The target was a GNAT family N-acetyltransferase from an unclassified Paenibacillus, possibly one domain of the full protein.

Target sequence: MVLCDDRPFAVESFASADTSILIGAEVDNQLIGFMSVRGGSVRRNHHNAYIVIGILRQYQGKGIGAGLFREMDVWARNTEIVRLELTVMTHNEPAVALYIKNGFEIEGTKRKSLVIDSKWVDEYYMSKILKKEKRTEDQILI

Starting antibody Fv, numbered sequentially along each chain: VH: DVQLQESGPSLVKPSQTLSLTCSVTGDSITNRNWSWIRKFPGNRLEYMGYVNRKGSAYYNPSLKSRISITRDTSKNQYYLDLNSVTTEDTATYYCANRFLGYWGQGTLVTVSA VL: DIVLTQSPATLSVTPGNSVSLSCRASQSVNVFLHWYQQKSHESPRLLIKAADMRNSGIPSRFSGSGSGTDFTLSINSVETEDFGMYFCQQLMSKPYTFGGGTKLEIK

Modelled complex:
């Protein structure tokens, strides 16, 4: 039997640097999802990285987001990143659920941050603290 | 460090098969995806295709029935075969990894009667 | 196929001055855009990956920016070793197409 036990999609790094990575998800040699992670540019915020994630609509709900987060977590373990953050539209319930499942927490609401189809849209600020720090807040200073 | 070197004929007659070898040192070819790119006179670059870590290949549709990219993991080499060449296939041929961080020196192949 | 249009085709500059090279995509490539330098008689050299990540060993005078369809390669204080061809390449959609190049030459 030649079939893989893994998912029907492949996830890999397209580009990486010290605190930044671009991860792609492919099905049949076509890019169908991605995650961009960009670390801070200065000493005070280089431990923090911002995430943008996109998955083609017809491929949503098929574990691709979880696969992207798994690849990101493996990479981030070998970096000095401690905090990951993103914003997401508050009505995007599937995305919010995905982020919560992957260890993100809502930290606040960014009110009226977007105008879409002539309507105001709120966003959540969400973050994840990576497990490589122990279970105390004082490790932020390391 | 990873190094790539192309080898093969510099002159090929029309209608023949252009065959090139890329020798890779400093890494196993099973660890990366490996590409062929060519540069035509006039500085136009064309991505020809790649062979992945599992040995499966992707080919640019513009070349589809004429191109084959294969590898030999025991020799740490991968290959380009381009069938039925014409003078329009005259170019400098490069081997490189898929995301093009490592490039060979390039080899000029002239297709001429 | 995604078309990448580079401008200008040729850019003449006095060493020490700063320049910006443009690459525009026919459709969004998000940040899946690389920049290469190719000097005479040499292989292409990866400068910038994923729009703005400088490749290892590339001098800090090189920087990239942009996303979607509009990308810029900037070179602060051009040095004589920087003259040559510059290409962009997209990796969003196969085949991975290249731009037509910008020639950077001494003024």

All structures and outcomes here were predicted by a model, and none was measured.

## Mutant 1: VL F32W/D52L

VL F32, in CDR-L1, packed against target F14, L22, L31 and F34, while VL D52, in CDR-L2, formed a salt bridge with target R38. With F32W/D52L, the model rated binding far less likely. It could not place the mutant confidently. Tryptophan may have crowded the hydrophobic patch, and leucine could not pair with arginine's charge.

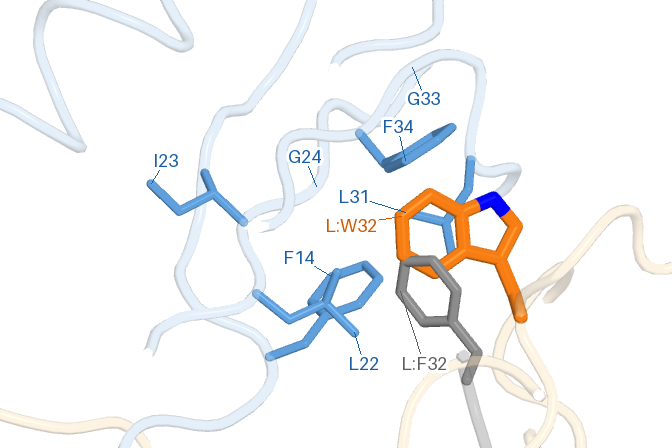
VL F32W is shown with target F14, L22, L31 and F34, with the old side chain gray, the new one orange and the target's residues blue. Dashes in these pictures mark polar contacts in a single prediction; the text follows the consensus of the predictions, so the two can differ.

## Mutant 2: VL L91M/Y96Q

In CDR-L3, VL L91 grazed target F14 and VL Y96 grazed target E26. Predicted binding became much less likely. Neither new residue held a steady contact, and VL K94 lost its hydrogen bond to target N29. The original side chains may have supported the loop's shape.

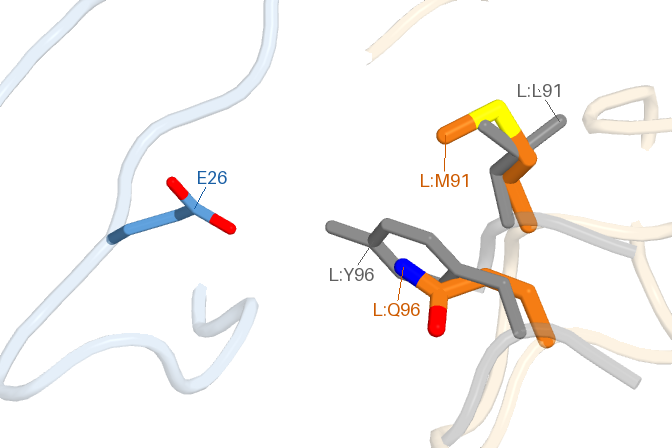
VL L91M/Y96Q is shown with target E26.

## Mutant 3: VH F99L, VL M92F

VH F99, in CDR-H3, lay against target F14, and VL M92, in CDR-L3, against target L31. By the model, this mutant was about as likely to bind as the parent, which was retained. Each replacement kept the same partner, suggesting that both sites tolerated some hydrophobic exchange.

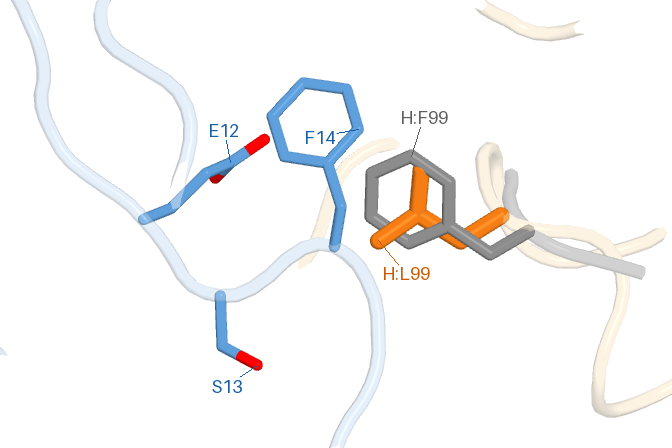
VH F99L is shown with target E12, S13 and F14.

## Mutant 4: VH N33D, VL M92W

VH N33, in CDR-H1, barely reached target E12, and VL M92 rested on target L31. The model judged this mutant more likely to bind, and it became the parent. VL W92 covered target F34 as well as L31, whereas VH D33 put a negative charge near the acidic E12. The broader aromatic packing was the more plausible benefit, although neither edit was tested alone.

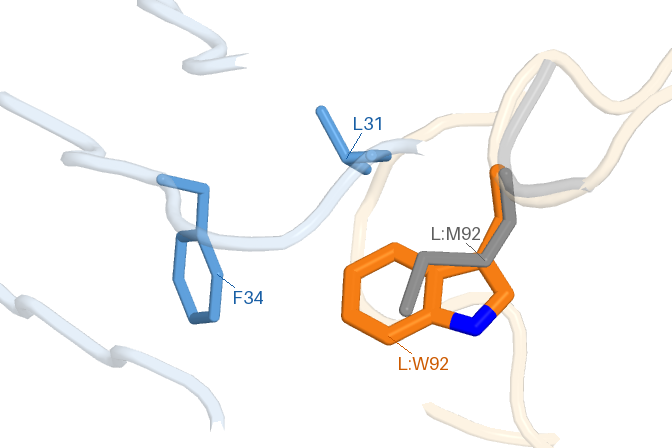
VL M92W is shown with target L31 and F34.

## Mutant 5: VH F99N, VL K94S

VH F99 packed on target F14. VL K94, in CDR-L3, formed a salt bridge with target E26 and both hydrogen-bonded to and packed against target N29. The modelled likelihood of binding fell. VH N99 only brushed F14, and VL S94 only brushed target Q30. New packing between VH Y50 and N29 apparently did not make up for the lost hydrophobic and polar contacts.

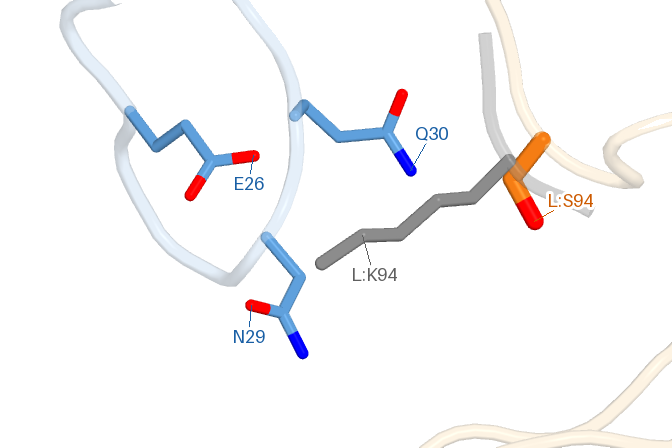
VL K94S is shown with target E26, N29 and Q30.

## Mutant 6: VL N30H/P95N

VL N30, in CDR-L1, leaned on target F34, while VL P95, in CDR-L3, had no steady contact. The predicted chance of binding stayed about level, and the parent was kept. VL H30 still met F34, and VL N95 made no lasting contact. VL M53 lost target A17, and VL K94 lost its salt bridge and hydrogen bond, so those interactions appeared dispensable in this mutant.

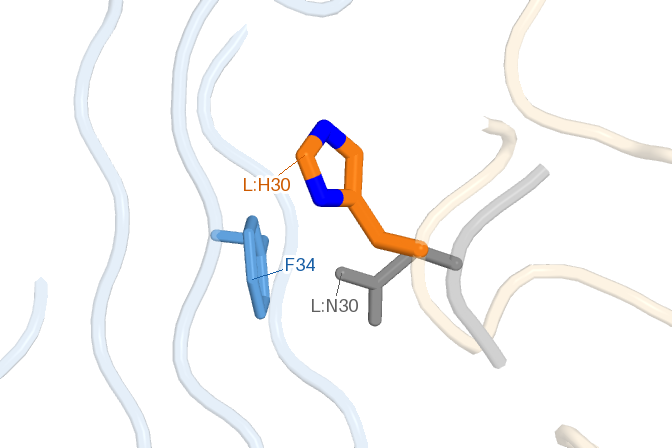
VL N30H is shown with target F34.

## Mutant 7: VH F99W, VL M53L

VH F99 touched target F14, and VL M53, in CDR-L2, lay along target A15, S16, A17, S20 and I21. Together the edits made binding far less likely in the model. No reliable complex emerged. Tryptophan may have been too bulky beside F14, or leucine may have fitted poorly where the flexible methionine had been.

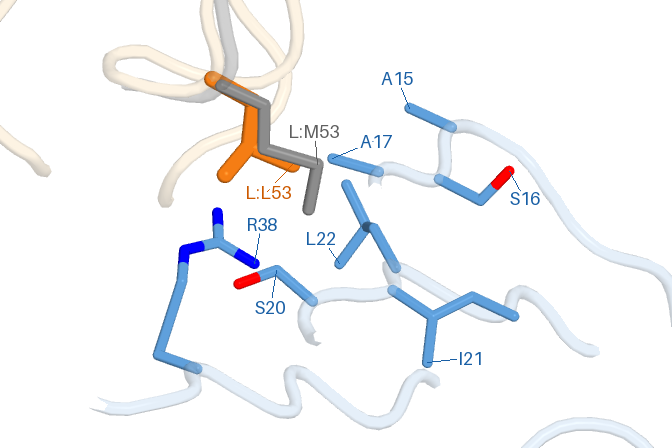
VL M53L is shown with target A15, S16, A17, S20 and I21.

## Mutant 8: VH Y58I, VL K49L

In the parent, VH Y58 of CDR-H2 packed against target N29. The framework residue VL K49 packed on target A15 and hydrogen-bonded to the backbone of target S16. This mutant was predicted to be much less likely to bind. Its placement was uncertain, but leucine could not supply lysine's hydrogen bond, and isoleucine lacked tyrosine's flat face. Either loss could have mattered.

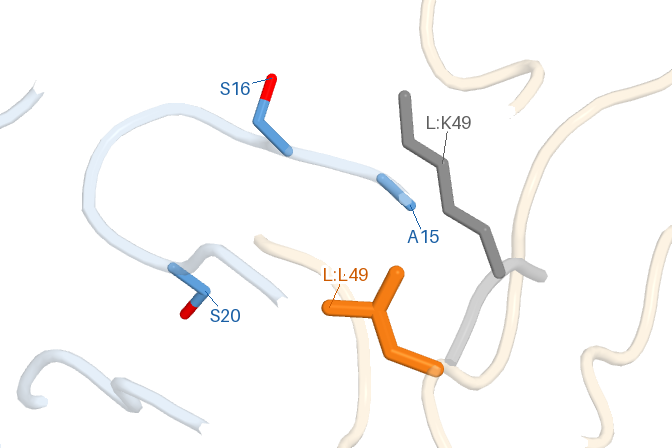
VL K49L is shown with target A15, S16 and S20.

## Mutant 9: VL N30F/F32R

VL N30 contacted target F34, part of the hydrophobic patch that VL F32 covered. The model put this mutant's chance of binding far below the parent's. It found no dependable pose. Arginine probably brought an unwelcome charge to that patch, though the added bulk at VL 30 could also have contributed.

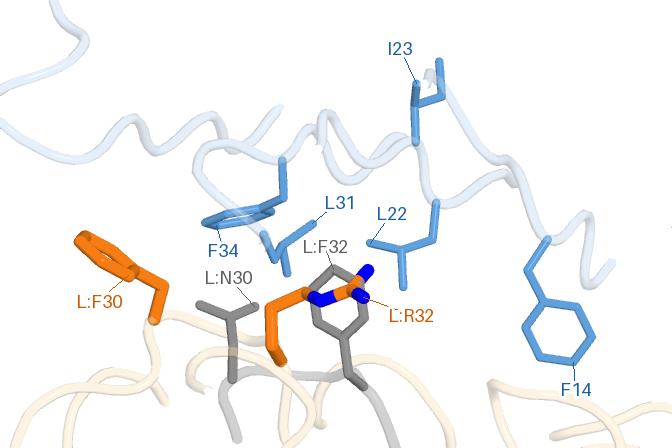
VL N30F/F32R is shown with target F14, L22, L31 and F34.

## Mutant 10: VH R98Y/F99Y

In CDR-H3, VH R98 formed salt bridges with target E12 and E26, and VH F99 packed on target F14. Binding was far less likely, by the model. VH Y99 kept F14 and gained packing and a backbone hydrogen bond with target S13. However, VH Y98 only skimmed F14 and E26, and VH Y58 lost target N29. Removing the positive charge from this acidic region probably outweighed the new contacts.

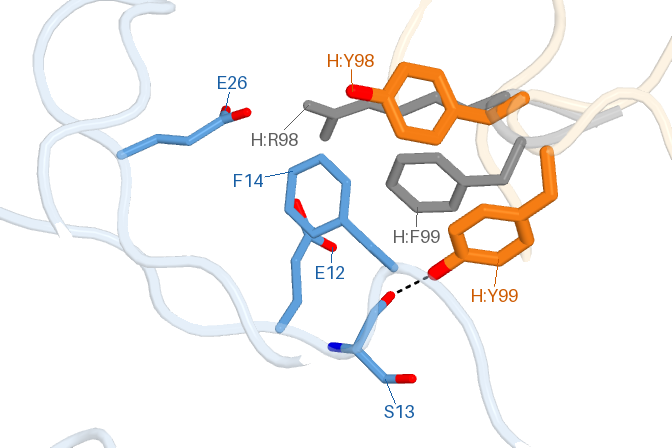
VH R98Y/F99Y is shown with target E12, S13, F14 and E26.

## Mutant 11: VL D52G/L91A

VL D52 paired with target R38, and VL L91 lightly touched target F14. Shortening both sharply lowered the predicted likelihood of binding. VL G52 hardly reached R38 and VL A91 had no steady contact, although VL M53 now packed on R38. The missing salt bridge was a likely cause, perhaps along with a gap near F14.

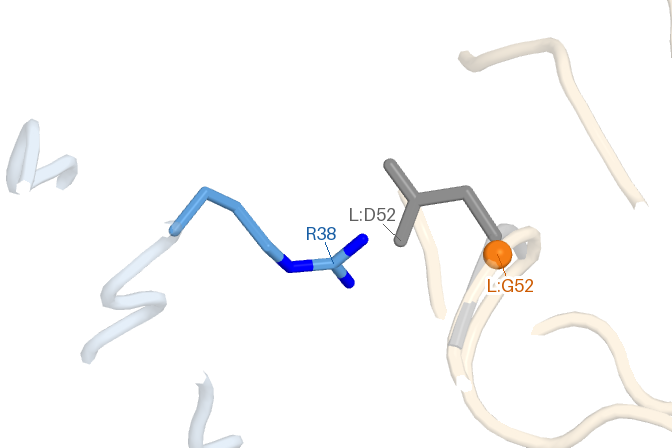
VL D52G is shown with target R38.

## Mutant 12: VH Y50K, VL F32D

VH Y50, in CDR-H2, hydrogen-bonded to target N29, and VL F32 sat among target F14, L22, L31 and F34. The model considered the mutant much less likely to bind. With no trustworthy pose, the cause could only be inferred: a short, charged aspartate was poorly suited to replace a ring on a nonpolar surface. The lysine's share was unknown.

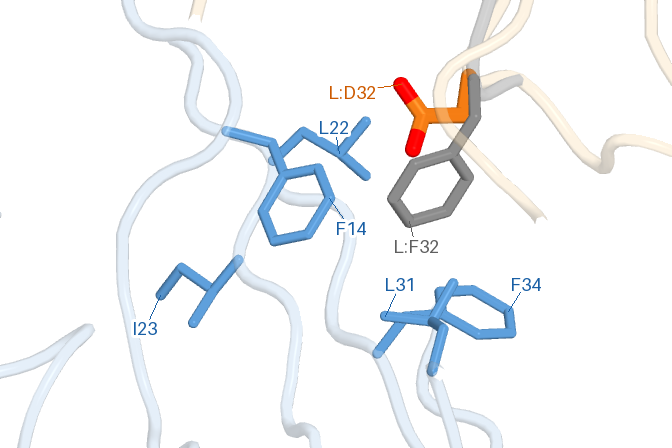
VL F32D, laid onto the parent's pose, is shown with target F14, L22, L31 and F34.

## Mutant 13: VL N30I/F32Y

VL N30 and VL F32 both touched target F34, with F32 also covering the rest of the patch. Modelled binding became far less likely. The mutant could not be positioned with confidence. Tyrosine added only a hydroxyl, which suggested a snug, nonpolar site, but the branched isoleucine might instead have disturbed CDR-L1.

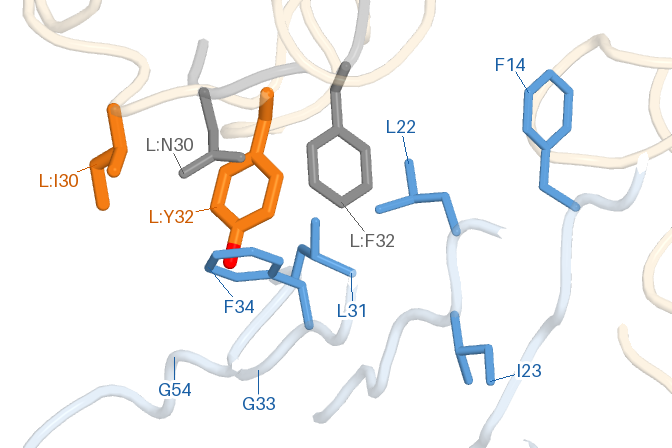
VL N30I/F32Y is shown with target F14, L22, L31 and F34.

## Mutant 14: VH R53Q, VL D52A

VH R53, in CDR-H2, formed a salt bridge with target E12, as VL D52 did with target R38. Neutralizing both left the mutant far less likely to bind, by the model. VH Q53 made no stable contact, VL A52 scarcely met R38, and VH Y50 lost its hydrogen bond to target N29. Charge pairing seemed important, though the two edits could not be weighed separately.

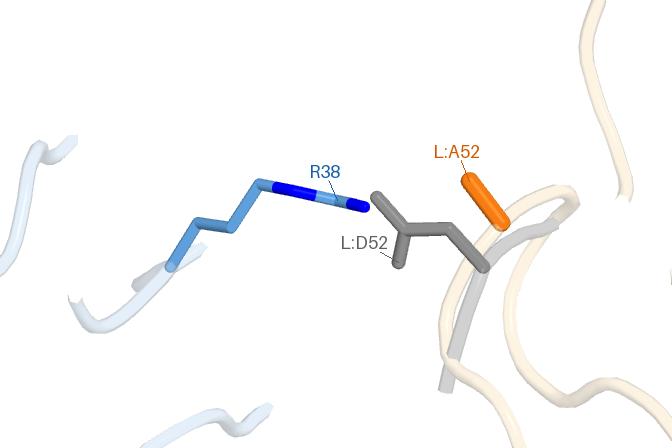
VL D52A is shown with target R38.

## Mutant 15: VL L33F/M53I

VL L33, in CDR-L1, had no steady target contact, while VL M53 ran along target A15, S16, A17, S20 and I21. The model found binding more likely, and this mutant became the parent. VL I53 packed on target S20 and R38, VL F33 made no steady contact, and VH R98 lost its salt bridge to target E12. These contacts did not readily explain the gain. Isoleucine may have steadied R38, or phenylalanine may have braced the neighboring VL F32.

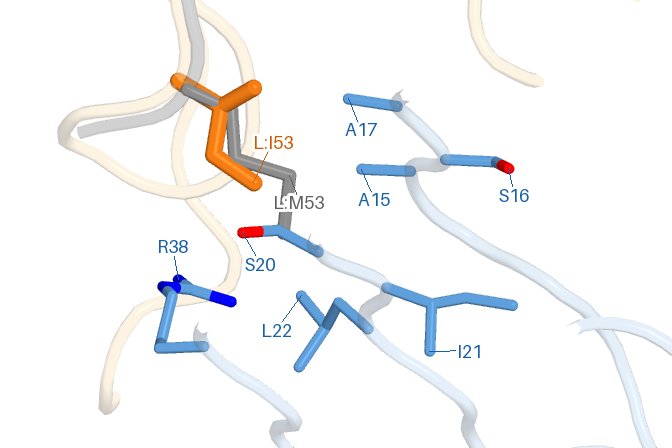
VL M53I is shown with target A15, S16, A17, S20, I21 and R38.

## Mutant 16: VH F99I, VL F32L

VH F99 and VL F32 both packed on target F14, and VL F32 also met target L22, L31 and F34. The predicted chance of binding dropped steeply. No confident complex formed, even though both replacements were hydrophobic. Since leucine had been tolerated at VH 99, the loss of the VL ring was a reasonable suspect, but isoleucine's different shape could not be excluded.

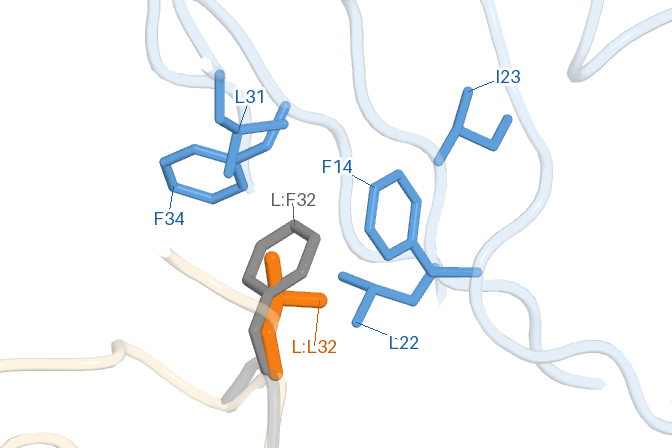
VL F32L, laid onto the parent's pose, is shown with target F14, L22, L31 and F34.

## The resulting design

Mutant 15 was the best overall, carrying VH N33D and VL L33F/M53I/M92W. By the model, it was far more likely to bind than the starting Fv, and its interface was predicted with confidence.

Its sequence was: VH: DVQLQESGPSLVKPSQTLSLTCSVTGDSITNRDWSWIRKFPGNRLEYMGYVNRKGSAYYNPSLKSRISITRDTSKNQYYLDLNSVTTEDTATYYCANRFLGYWGQGTLVTVSA VL: DIVLTQSPATLSVTPGNSVSLSCRASQSVNVFFHWYQQKSHESPRLLIKAADIRNSGIPSRFSGSGSGTDFTLSINSVETEDFGMYFCQQLWSKPYTFGGGTKLEIK

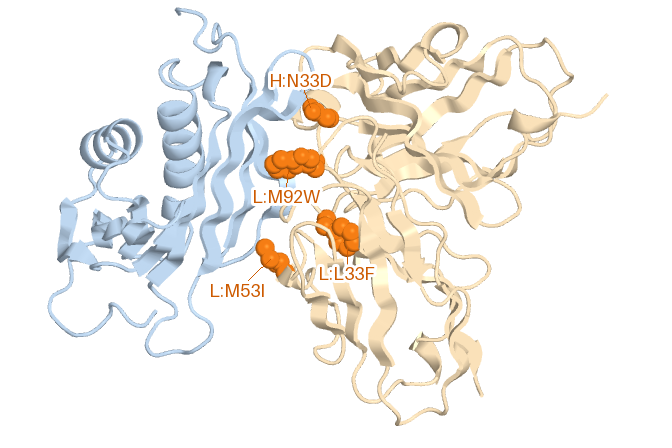
The whole complex is shown with the target pale blue, the binder pale orange and the side chains that differ from the start as orange spheres.

## What the predictions favored

The predictions favored hydrophobic cover for the target's strand residues F14, L22, L31 and F34. Phenylalanine at VL 32 was central, supported by VL V31 and A50 on L22, VL L91 and VH F99 on F14, and a broad tryptophan at VL 92 across L31 and F34. Leucine also appeared acceptable at VH 99.

Around this patch, they favored complementary charges: an acid at VL 52 for target R38, and basic side chains at VH 53 for E12, VH 54 for D5, and VH 98 and, less critically, VL 94 for E26. The best design also had VL K49 hydrogen-bonded to the target's S16 backbone, VH Y58 against N29, and isoleucine at VL 53 against S20 and R38.

The changes to avoid were replacing VL F32, whether with a larger, smaller or charged residue, and removing the charge at VL 52. Neutralizing VH R53 or R98, or replacing VL K49 or L91, also accompanied large predicted losses. Because every mutant carried a pair of edits, these preferences remained inferences about individual positions.